# Nanobody variants against Lrrc39

Target, zebrafish leucine-rich repeat-containing protein 39 (Lrrc39): MTGVTVCCGTVNSIKALWETRIKKTKDDLKKEKEQKDRRAVGRLTGAWEDRIILAKLKEKIVTEEGRVILRIEKEEWKTLPPALVQLSQIQEWQLHRIGLQRIPRFISSFQSLIVLDLSRNSVTEIPKEIGKLTRLRELLLSYNRVSYVPEELGCCENLEKLELAMNRDLDELPTQLSNLKKLSHLDLSMNQFTTIPDCVVNLPSLEWLDMGSNILETLPDNIHRMEKLHTLWLPRNELEYLPDNISRMKSLDTLVLSKNKLRDIPPLMEGMSNLRFVNFRDNPLTYDVTLPDLNEDVEEEENDREMFGREFMNFYIQEARKRGSQNFTSVLNVMLEGVSETA

Starting nanobody, numbered sequentially along the chain: EVQVVESGGGLVQPGGSLRLSCAASGFTFSSGSYAMAWYRQAPGNQHERVATITLKGNTQYRDSVKGRFTISRDNAKNTGYLQMNSLKSEDTAVYYCATKYWSATGWRPKLDYWGQGTQVTVSS

A model of the two together, with the target as the first chain:
Amino acid sequence: MTGVTVCCGTVNSIKALWETRIKKTKDDLKKEKEQKDRRAVGRLTGAWEDRIILAKLKEKIVTEEGRVILRIEKEEWKTLPPALVQLSQIQEWQLHRIGLQRIPRFISSFQSLIVLDLSRNSVTEIPKEIGKLTRLRELLLSYNRVSYVPEELGCCENLEKLELAMNRDLDELPTQLSNLKKLSHLDLSMNQFTTIPDCVVNLPSLEWLDMGSNILETLPDNIHRMEKLHTLWLPRNELEYLPDNISRMKSLDTLVLSKNKLRDIPPLMEGMSNLRFVNFRDNPLTYDVTLPDLNEDVEEEENDREMFGREFMNFYIQEARKRGSQNFTSVLNVMLEGVSETA
Amino acid sequence: EVQVVESGGGLVQPGGSLRLSCAASGFTFSSGSYAMAWYRQAPGNQHERVATITLKGNTQYRDSVKGRFTISRDNAKNTGYLQMNSLKSEDTAVYYCATKYWSATGWRPKLDYWGQGTQVTVSS
Repeated sequence: MTGVTVCCGTVNSIKALWETRIKKTKDDLKKEKEQKDRRAVGRLTGAWEDRIILAKLKEKIVTEEGRVILRIEKEEWKTLPPALVQLSQIQEWQLHRIGLQRIPRFISSFQSLIVLDLSRNSVTEIPKEIGKLTRLRELLLSYNRVSYVPEELGCCENLEKLELAMNRDLDELPTQLSNLKKLSHLDLSMNQFTTIPDCVVNLPSLEWLDMGSNILETLPDNIHRMEKLHTLWLPRNELEYLPDNISRMKSLDTLVLSKNKLRDIPPLMEGMSNLRFVNFRDNPLTYDVTLPDLNEDVEEEENDREMFGREFMNFYIQEARKRGSQNFTSVLNVMLEGVSETA
Repeated sequence: EVQVVESGGGLVQPGGSLRLSCAASGFTFSSGSYAMAWYRQAPGNQHERVATITLKGNTQYRDSVKGRFTISRDNAKNTGYLQMNSLKSEDTAVYYCATKYWSATGWRPKLDYWGQGTQVTVSS
């Protein structure tokens, strides 16, 4: 088997090999169908259709790095036929832009599934049978029409990655989602969440969370329970303030808060030593602050200042303290002057 | 173009009730999804969100109005409502209805669409 070097070829060479296999299978199936049509009037069309459909599905199977993958893209499959269960050894479904409307209940037969990628389809429902997939590590359902998540998803004990971006009616999650002890990556962007659900805050291993383009007004006061969270994307929400406890998120490295309604920055955030990337752009911050032009010879360093955003944050906090103190002093002086004048 | 029109404001005594209406037009259900929210602004204050309702009917309220205000919607009429009971002088403000709309062709919500506002005054 050393004579086959498909991995050493270009992507086009691999595609050509699969195209040849597909054509051969189609030709064989056509010949077989024609032969049976000649012998039998009133053929059993259901049995023939199942064989033809299964052969088509076998053409979609690819083996990459030791994984058996069902890969279909830009070909219409509004539903998946039950014959697919005969290929239950499949470890990944990569089914993109096929117009899929439902995850079949027979998904439970695919006990070897590690990755279920159904991004950019028309899926409306995640069946409770999803909970039988205890080896599942990744469930990718972004750009679909899922409006609720079944509690049985909490039974997928090995799930590490869940993407539900742009499921535009999605606004809640089952409490059982907190049972996902290995979930480290969660994308809930472009939905209708009004809060970060408690089950998300209680995920013990979550490292990456995107809830951008929702309708969040506040963050939970107990957000600091997310001890492993290093990346938090919250752009394009309606956050009016941040809870003081955000400063206790010791693992937080990246925090994006652009295009919210924040008036101020909590002063204790100055002490967040792990925070490297923070973005407060397009918020109605009380004070107008511009970073000083400290060193003209380091324009590459200027990009770091803008990209990281931490220098802006710290400068804003310092300026807010100065201006807040000046306002208090001015009010006190006016009050004392008024008393002197009346006396 | 998306339009939002508020109505139902007025003068009311403390402890009284008002029902605000929000009529939204200029979009269709088949092309997008949306949530509705009520905001208020008293003189000298910034806008604050008092209630939100999602397309599926899930609601959120600001703590200061919980138990007194109820948001609802009629999706067939693209109309939202804010029932305000046990009104207090602190509730005096201009009330605005806003919608967040997700078009079928975009992955990001469309801009917020606001009405002209309706005055609610609570005084004896």

All structures and binding outcomes here are computer predictions, not measurements.

## Binder positions 107 and 55

Q: What does Trp107→Tyr do in the binder's CDR3?

A: Predicted affinity decreases sharply. The tryptophan rests against target Tyr143, whereas with tyrosine the binder cannot be placed reliably. The larger indole ring may supply packing that tyrosine cannot. The starting design remains the current lead.

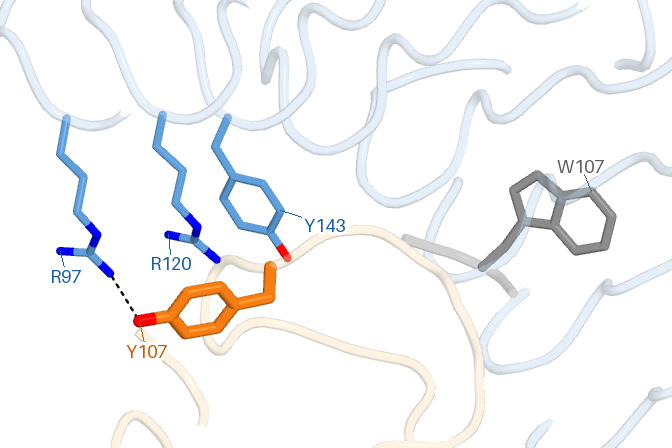
Trp107→Tyr near target Arg97, Arg120 and Tyr143, with the old side chain gray, the new one orange and target residues blue. Here and below, any dashes link polar atoms that lie close in one sampled model; the description keeps to bonds found in a majority of the models.

Q: How does Leu55→Asn in CDR2 fare?

A: It is predicted to destabilize the complex greatly and is dropped. Leucine hydrogen-bonds to target Gln192 through its backbone, which asparagine could also do, yet the variant has no dependable binding geometry. The contacts do not explain the loss.

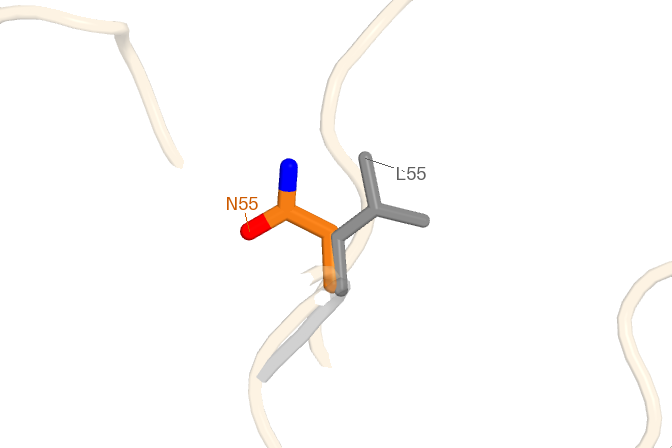
The Leu55→Asn mutation in the binder.

Q: What about Leu55→Ser at the same position?

A: Predicted affinity increases greatly, and this variant becomes the current lead. Serine keeps the backbone bond and adds side-chain hydrogen bonds to target Asp169 and Gln192. Binder Lys56 gains a salt bridge to target Glu172, while binder Ser33 loses its bond to Gln192. Since asparagine is polar too, the benefit probably depends on a small hydroxyl group fitting this spot.

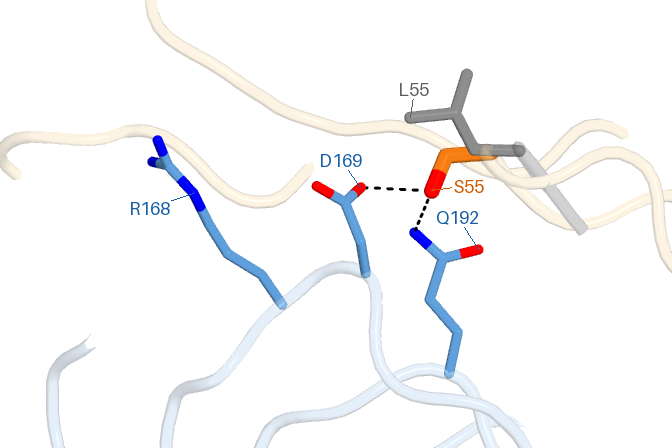
Leu55→Ser with target Arg168, Asp169 and Gln192.

## Across the CDR loops

Q: What follows from Gly32→Tyr/Thr52→Asn/Trp102→Thr, one mutation in each CDR?

A: Predicted affinity decreases steeply, so the current lead stays. In the lead, Gly32 has no lasting target contact, Thr52 grazes target Thr194 and Ile215, and Trp102 lies against target Arg168 and Gln192. The variant cannot be docked with confidence. Losing the broad tryptophan surface is a plausible cause, but no mutation is tested alone.

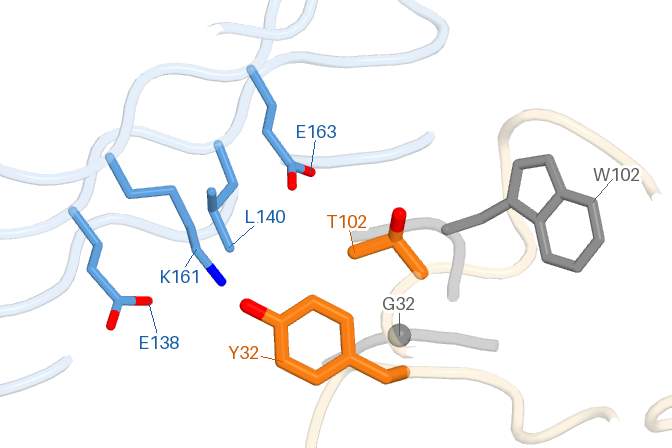
Trp102→Thr and Gly32→Tyr with target Glu138, Leu140, Lys161 and Glu163.

Q: How does the complex respond to Thr54→His/Lys56→Asp/Trp107→Met, in CDR2 and CDR3?

A: The combination is predicted to destabilize it severely and is set aside. In the current lead, Thr54 hydrogen-bonds to target Asp171, Lys56 forms salt bridges with target Asp171 and Glu172, and Trp107 touches target Met190. No reliable arrangement emerges for the variant. Aspartate at 56 could be repelled by this acidic patch, although the other mutations may contribute.

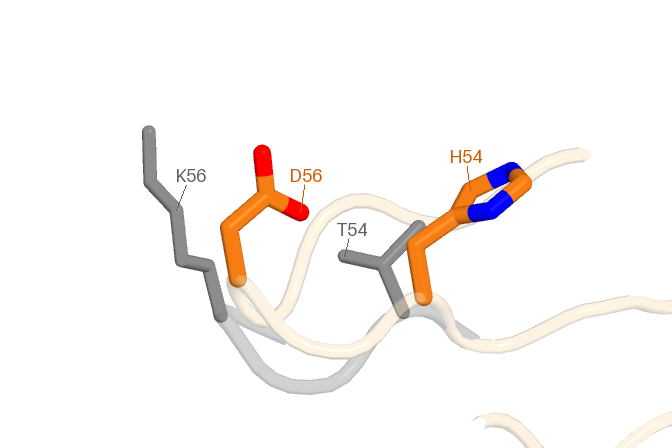
The binder mutations Lys56→Asp and Thr54→His.

Q: What is the effect of Thr52→Met/Lys100→Tyr/Pro109→Tyr in the same two loops?

A: Predicted affinity is about the same, and the set is not kept. Met52 settles against target Ile215. Tyr100 preserves lysine's packing on Ile215 and also meets target Glu238, while Tyr109 loses proline's faint contact with target Ser213. New hydrogen bonds elsewhere may be offset by lost links from the binder's framework to target Glu238 and Glu240.

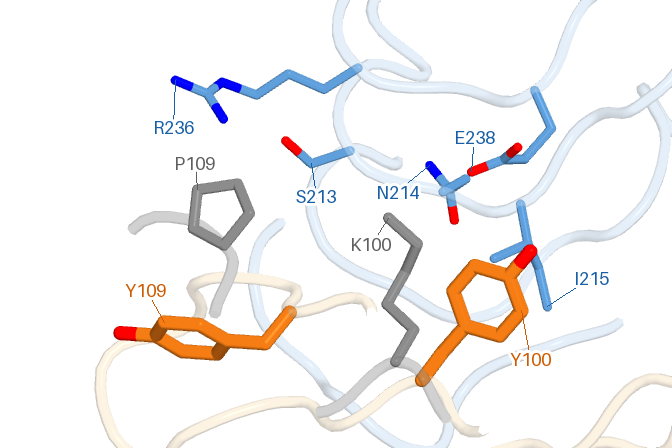
Lys100→Tyr and Pro109→Tyr with target Ser213, Ile215 and Glu238.

Q: And Lys100→His alone, in CDR3?

A: A large decrease in predicted affinity rules it out. Lysine lies along target Ile215, and histidine leaves the binder's placement uncertain. Histidine may lack the reach of lysine or tyrosine, though tyrosine is seen only alongside other mutations.

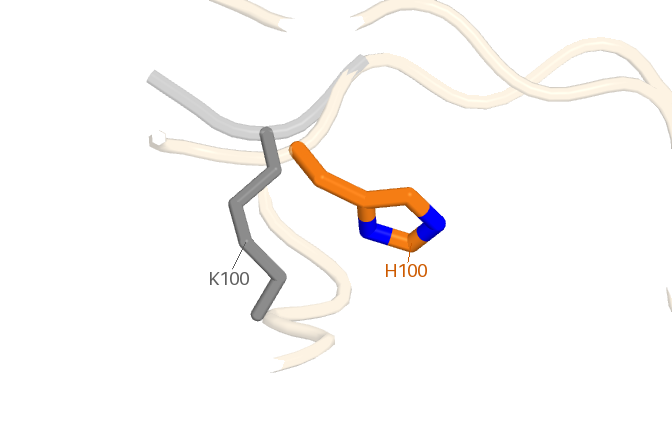
The Lys100→His mutation in the binder.

Q: What does Thr52→Ile/Gln60→Asn/Ala104→Glu do across CDR2 and CDR3?

A: It is predicted to stabilize the complex, and all three mutations enter the current lead. Ile52 packs against target Thr194 and Ile215, which threonine only brushes. Asn60 still touches Thr194 but gives up glutamine's hydrogen bond to target Glu217, and Glu104, like alanine, makes little contact. Binder Trp102 gains a hydrogen bond to the backbone of target Asn191. Fuller nonpolar packing at 52 may help, but its share is not isolated.

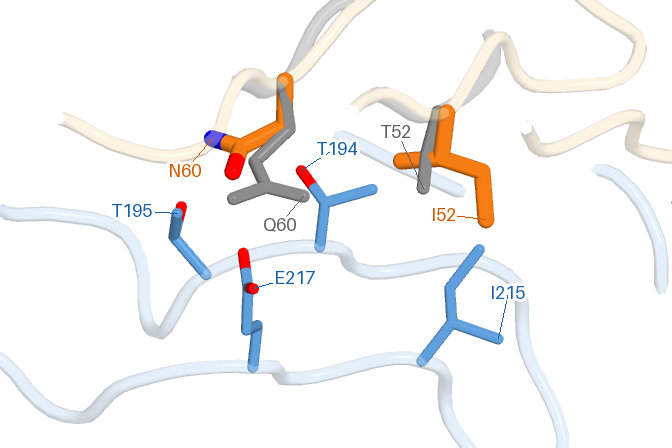
Gln60→Asn and Thr52→Ile with target Thr194, Thr195, Ile215 and Glu217.

## CDR3 beside target Arg236

Q: What happens with Lys110→Arg?

A: Predicted affinity holds roughly steady, so lysine stays. Both positive side chains hydrogen-bond to the backbone of target Asn214 and Arg236. Arginine loses the packing on target Ile215, and gains and losses elsewhere seem to balance.

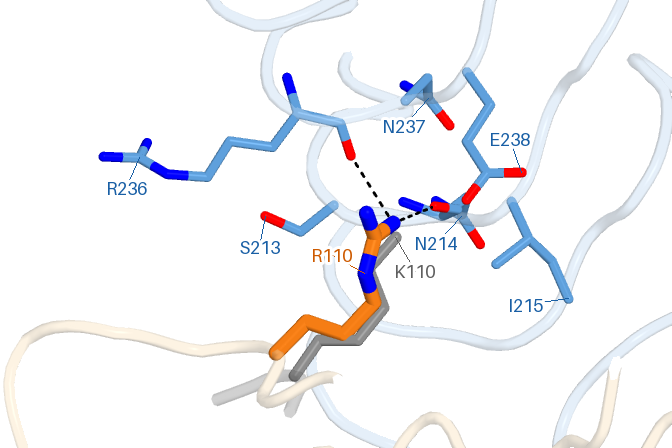
Lys110→Arg with target Asn214, Ile215 and Arg236.

Q: How does nearby Arg108→Ala compare with the current lead?

A: The modelled complex is about equally stable, and the lead is unchanged. Alanine removes a positive charge close to target Arg236 but scarcely reaches that residue itself. The repulsion it relieves may be minor.

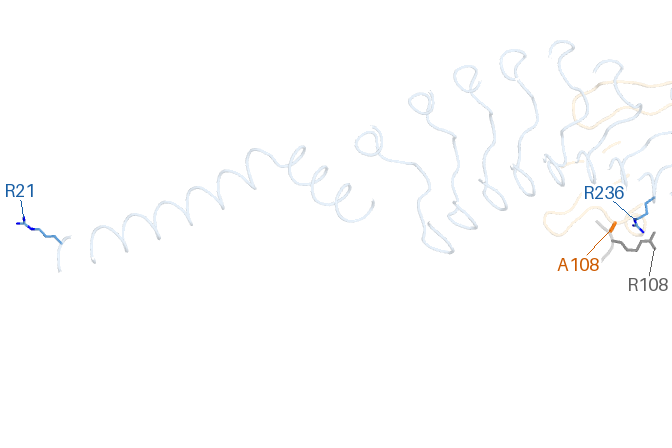
Arg108→Ala with target Arg21 and Arg236.

Q: What does the charge reversal Lys110→Glu bring?

A: It is predicted to stabilize the complex strongly and is carried into the current lead. Glutamate trades lysine's hydrogen bonds to the target backbone, and its packing on target Ile215, for a salt bridge with target Arg236. Binder Trp107 now lies against target Asn214, Ile215 and Glu238. As lysine and arginine perform alike, complementary charge is a likely reason, perhaps aided by the new tryptophan packing.

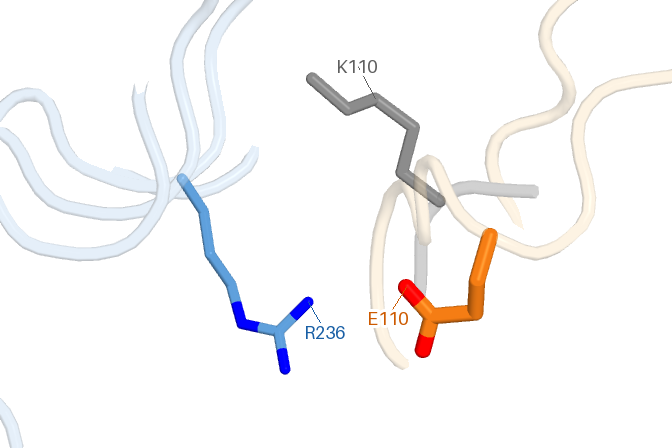
Lys110→Glu with target Arg236.

## CDR2 and the middle of CDR3

Q: How does Asn58→His in CDR2 perform?

A: Predicted affinity hardly moves, and asparagine is retained. Histidine keeps the hydrogen bond and packing with target Asp171 and adds contact with target Glu172. Either residue seems adequate as a partner for the aspartate.

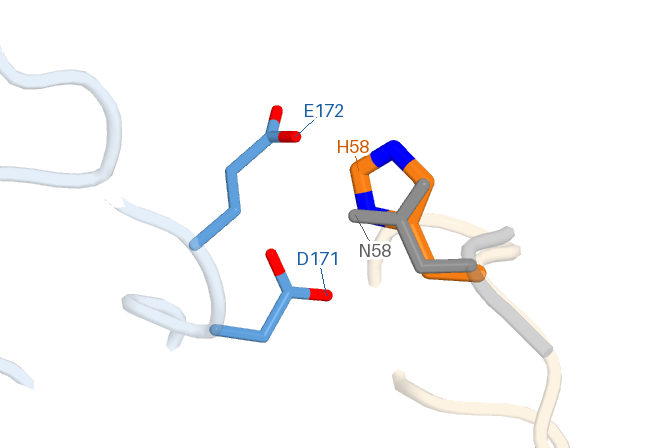
Asn58→His with target Asp171 and Glu172.

Q: What comes of Thr105→Leu in CDR3?

A: Predicted stability is essentially unchanged, so the current lead stands. Threonine skims target Met166 and Met190, whereas leucine leans on target Leu29. That contact lies outside the main site and apparently adds little.

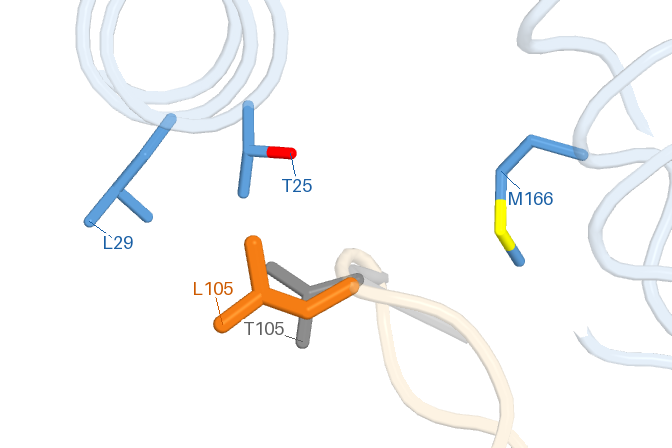
Thr105→Leu with target Thr25, Leu29 and Met166.

Q: What does Thr54→His in CDR2 do on its own?

A: Predicted affinity decreases, and threonine stays. Histidine still packs against target Asp171 and Gln192, but the hydrogen bond switches from Asp171 to Gln192. Binder Ile52 loses its packing on target Thr194 and Ile215, as does binder Lys56 on Asp171. The bulkier ring probably unseats its neighbors, which would also fit the earlier loss when it accompanies other mutations.

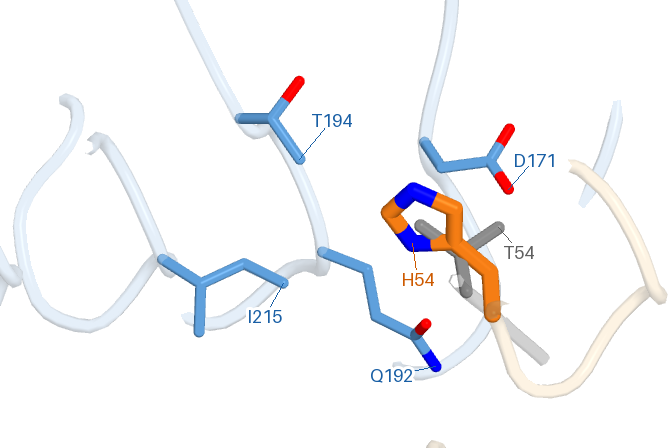
Thr54→His with target Asp171, Gln192, Thr194 and Ile215.

## The whole interface

The best design overall carries Thr52→Ile/Leu55→Ser/Gln60→Asn/Ala104→Glu/Lys110→Glu. Its interface is modelled with confidence, and its predicted affinity is far above that of the start.

Final sequence: EVQVVESGGGLVQPGGSLRLSCAASGFTFSSGSYAMAWYRQAPGNQHERVAIITSKGNTNYRDSVKGRFTISRDNAKNTGYLQMNSLKSEDTAVYYCATKYWSETGWRPELDYWGQGTQVTVSS

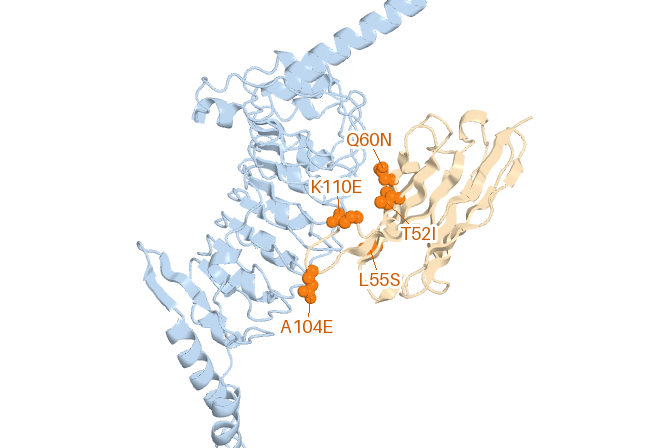
The final complex, with the target pale blue, the binder pale orange and side chains that differ from the start as orange spheres.

In CDR2, the predictions favor hydrogen-bond donors and positive charge facing target Asp169, Asp171, Glu172 and Gln192. That means small hydroxyl side chains at binder positions 54 and 55, lysine at 56, and asparagine or histidine at 58. In CDR3 they favor a negative charge at 110, opposite target Arg236, and a long side chain at 100, where lysine pairs with target Glu238.

Binder Ile52, Trp102 and Trp107 supply packing around target Ile215, although only position 107 is tested alone. Framework Tyr39, Arg49 and Arg62 engage the target's Glu217, Glu238 and Glu240 patch but are never varied.

The predictions argue against histidine at binder position 54 or 100, asparagine at 55 and tyrosine at 107. Less directly, they also disfavor an acidic residue at 56 or a small one at 102.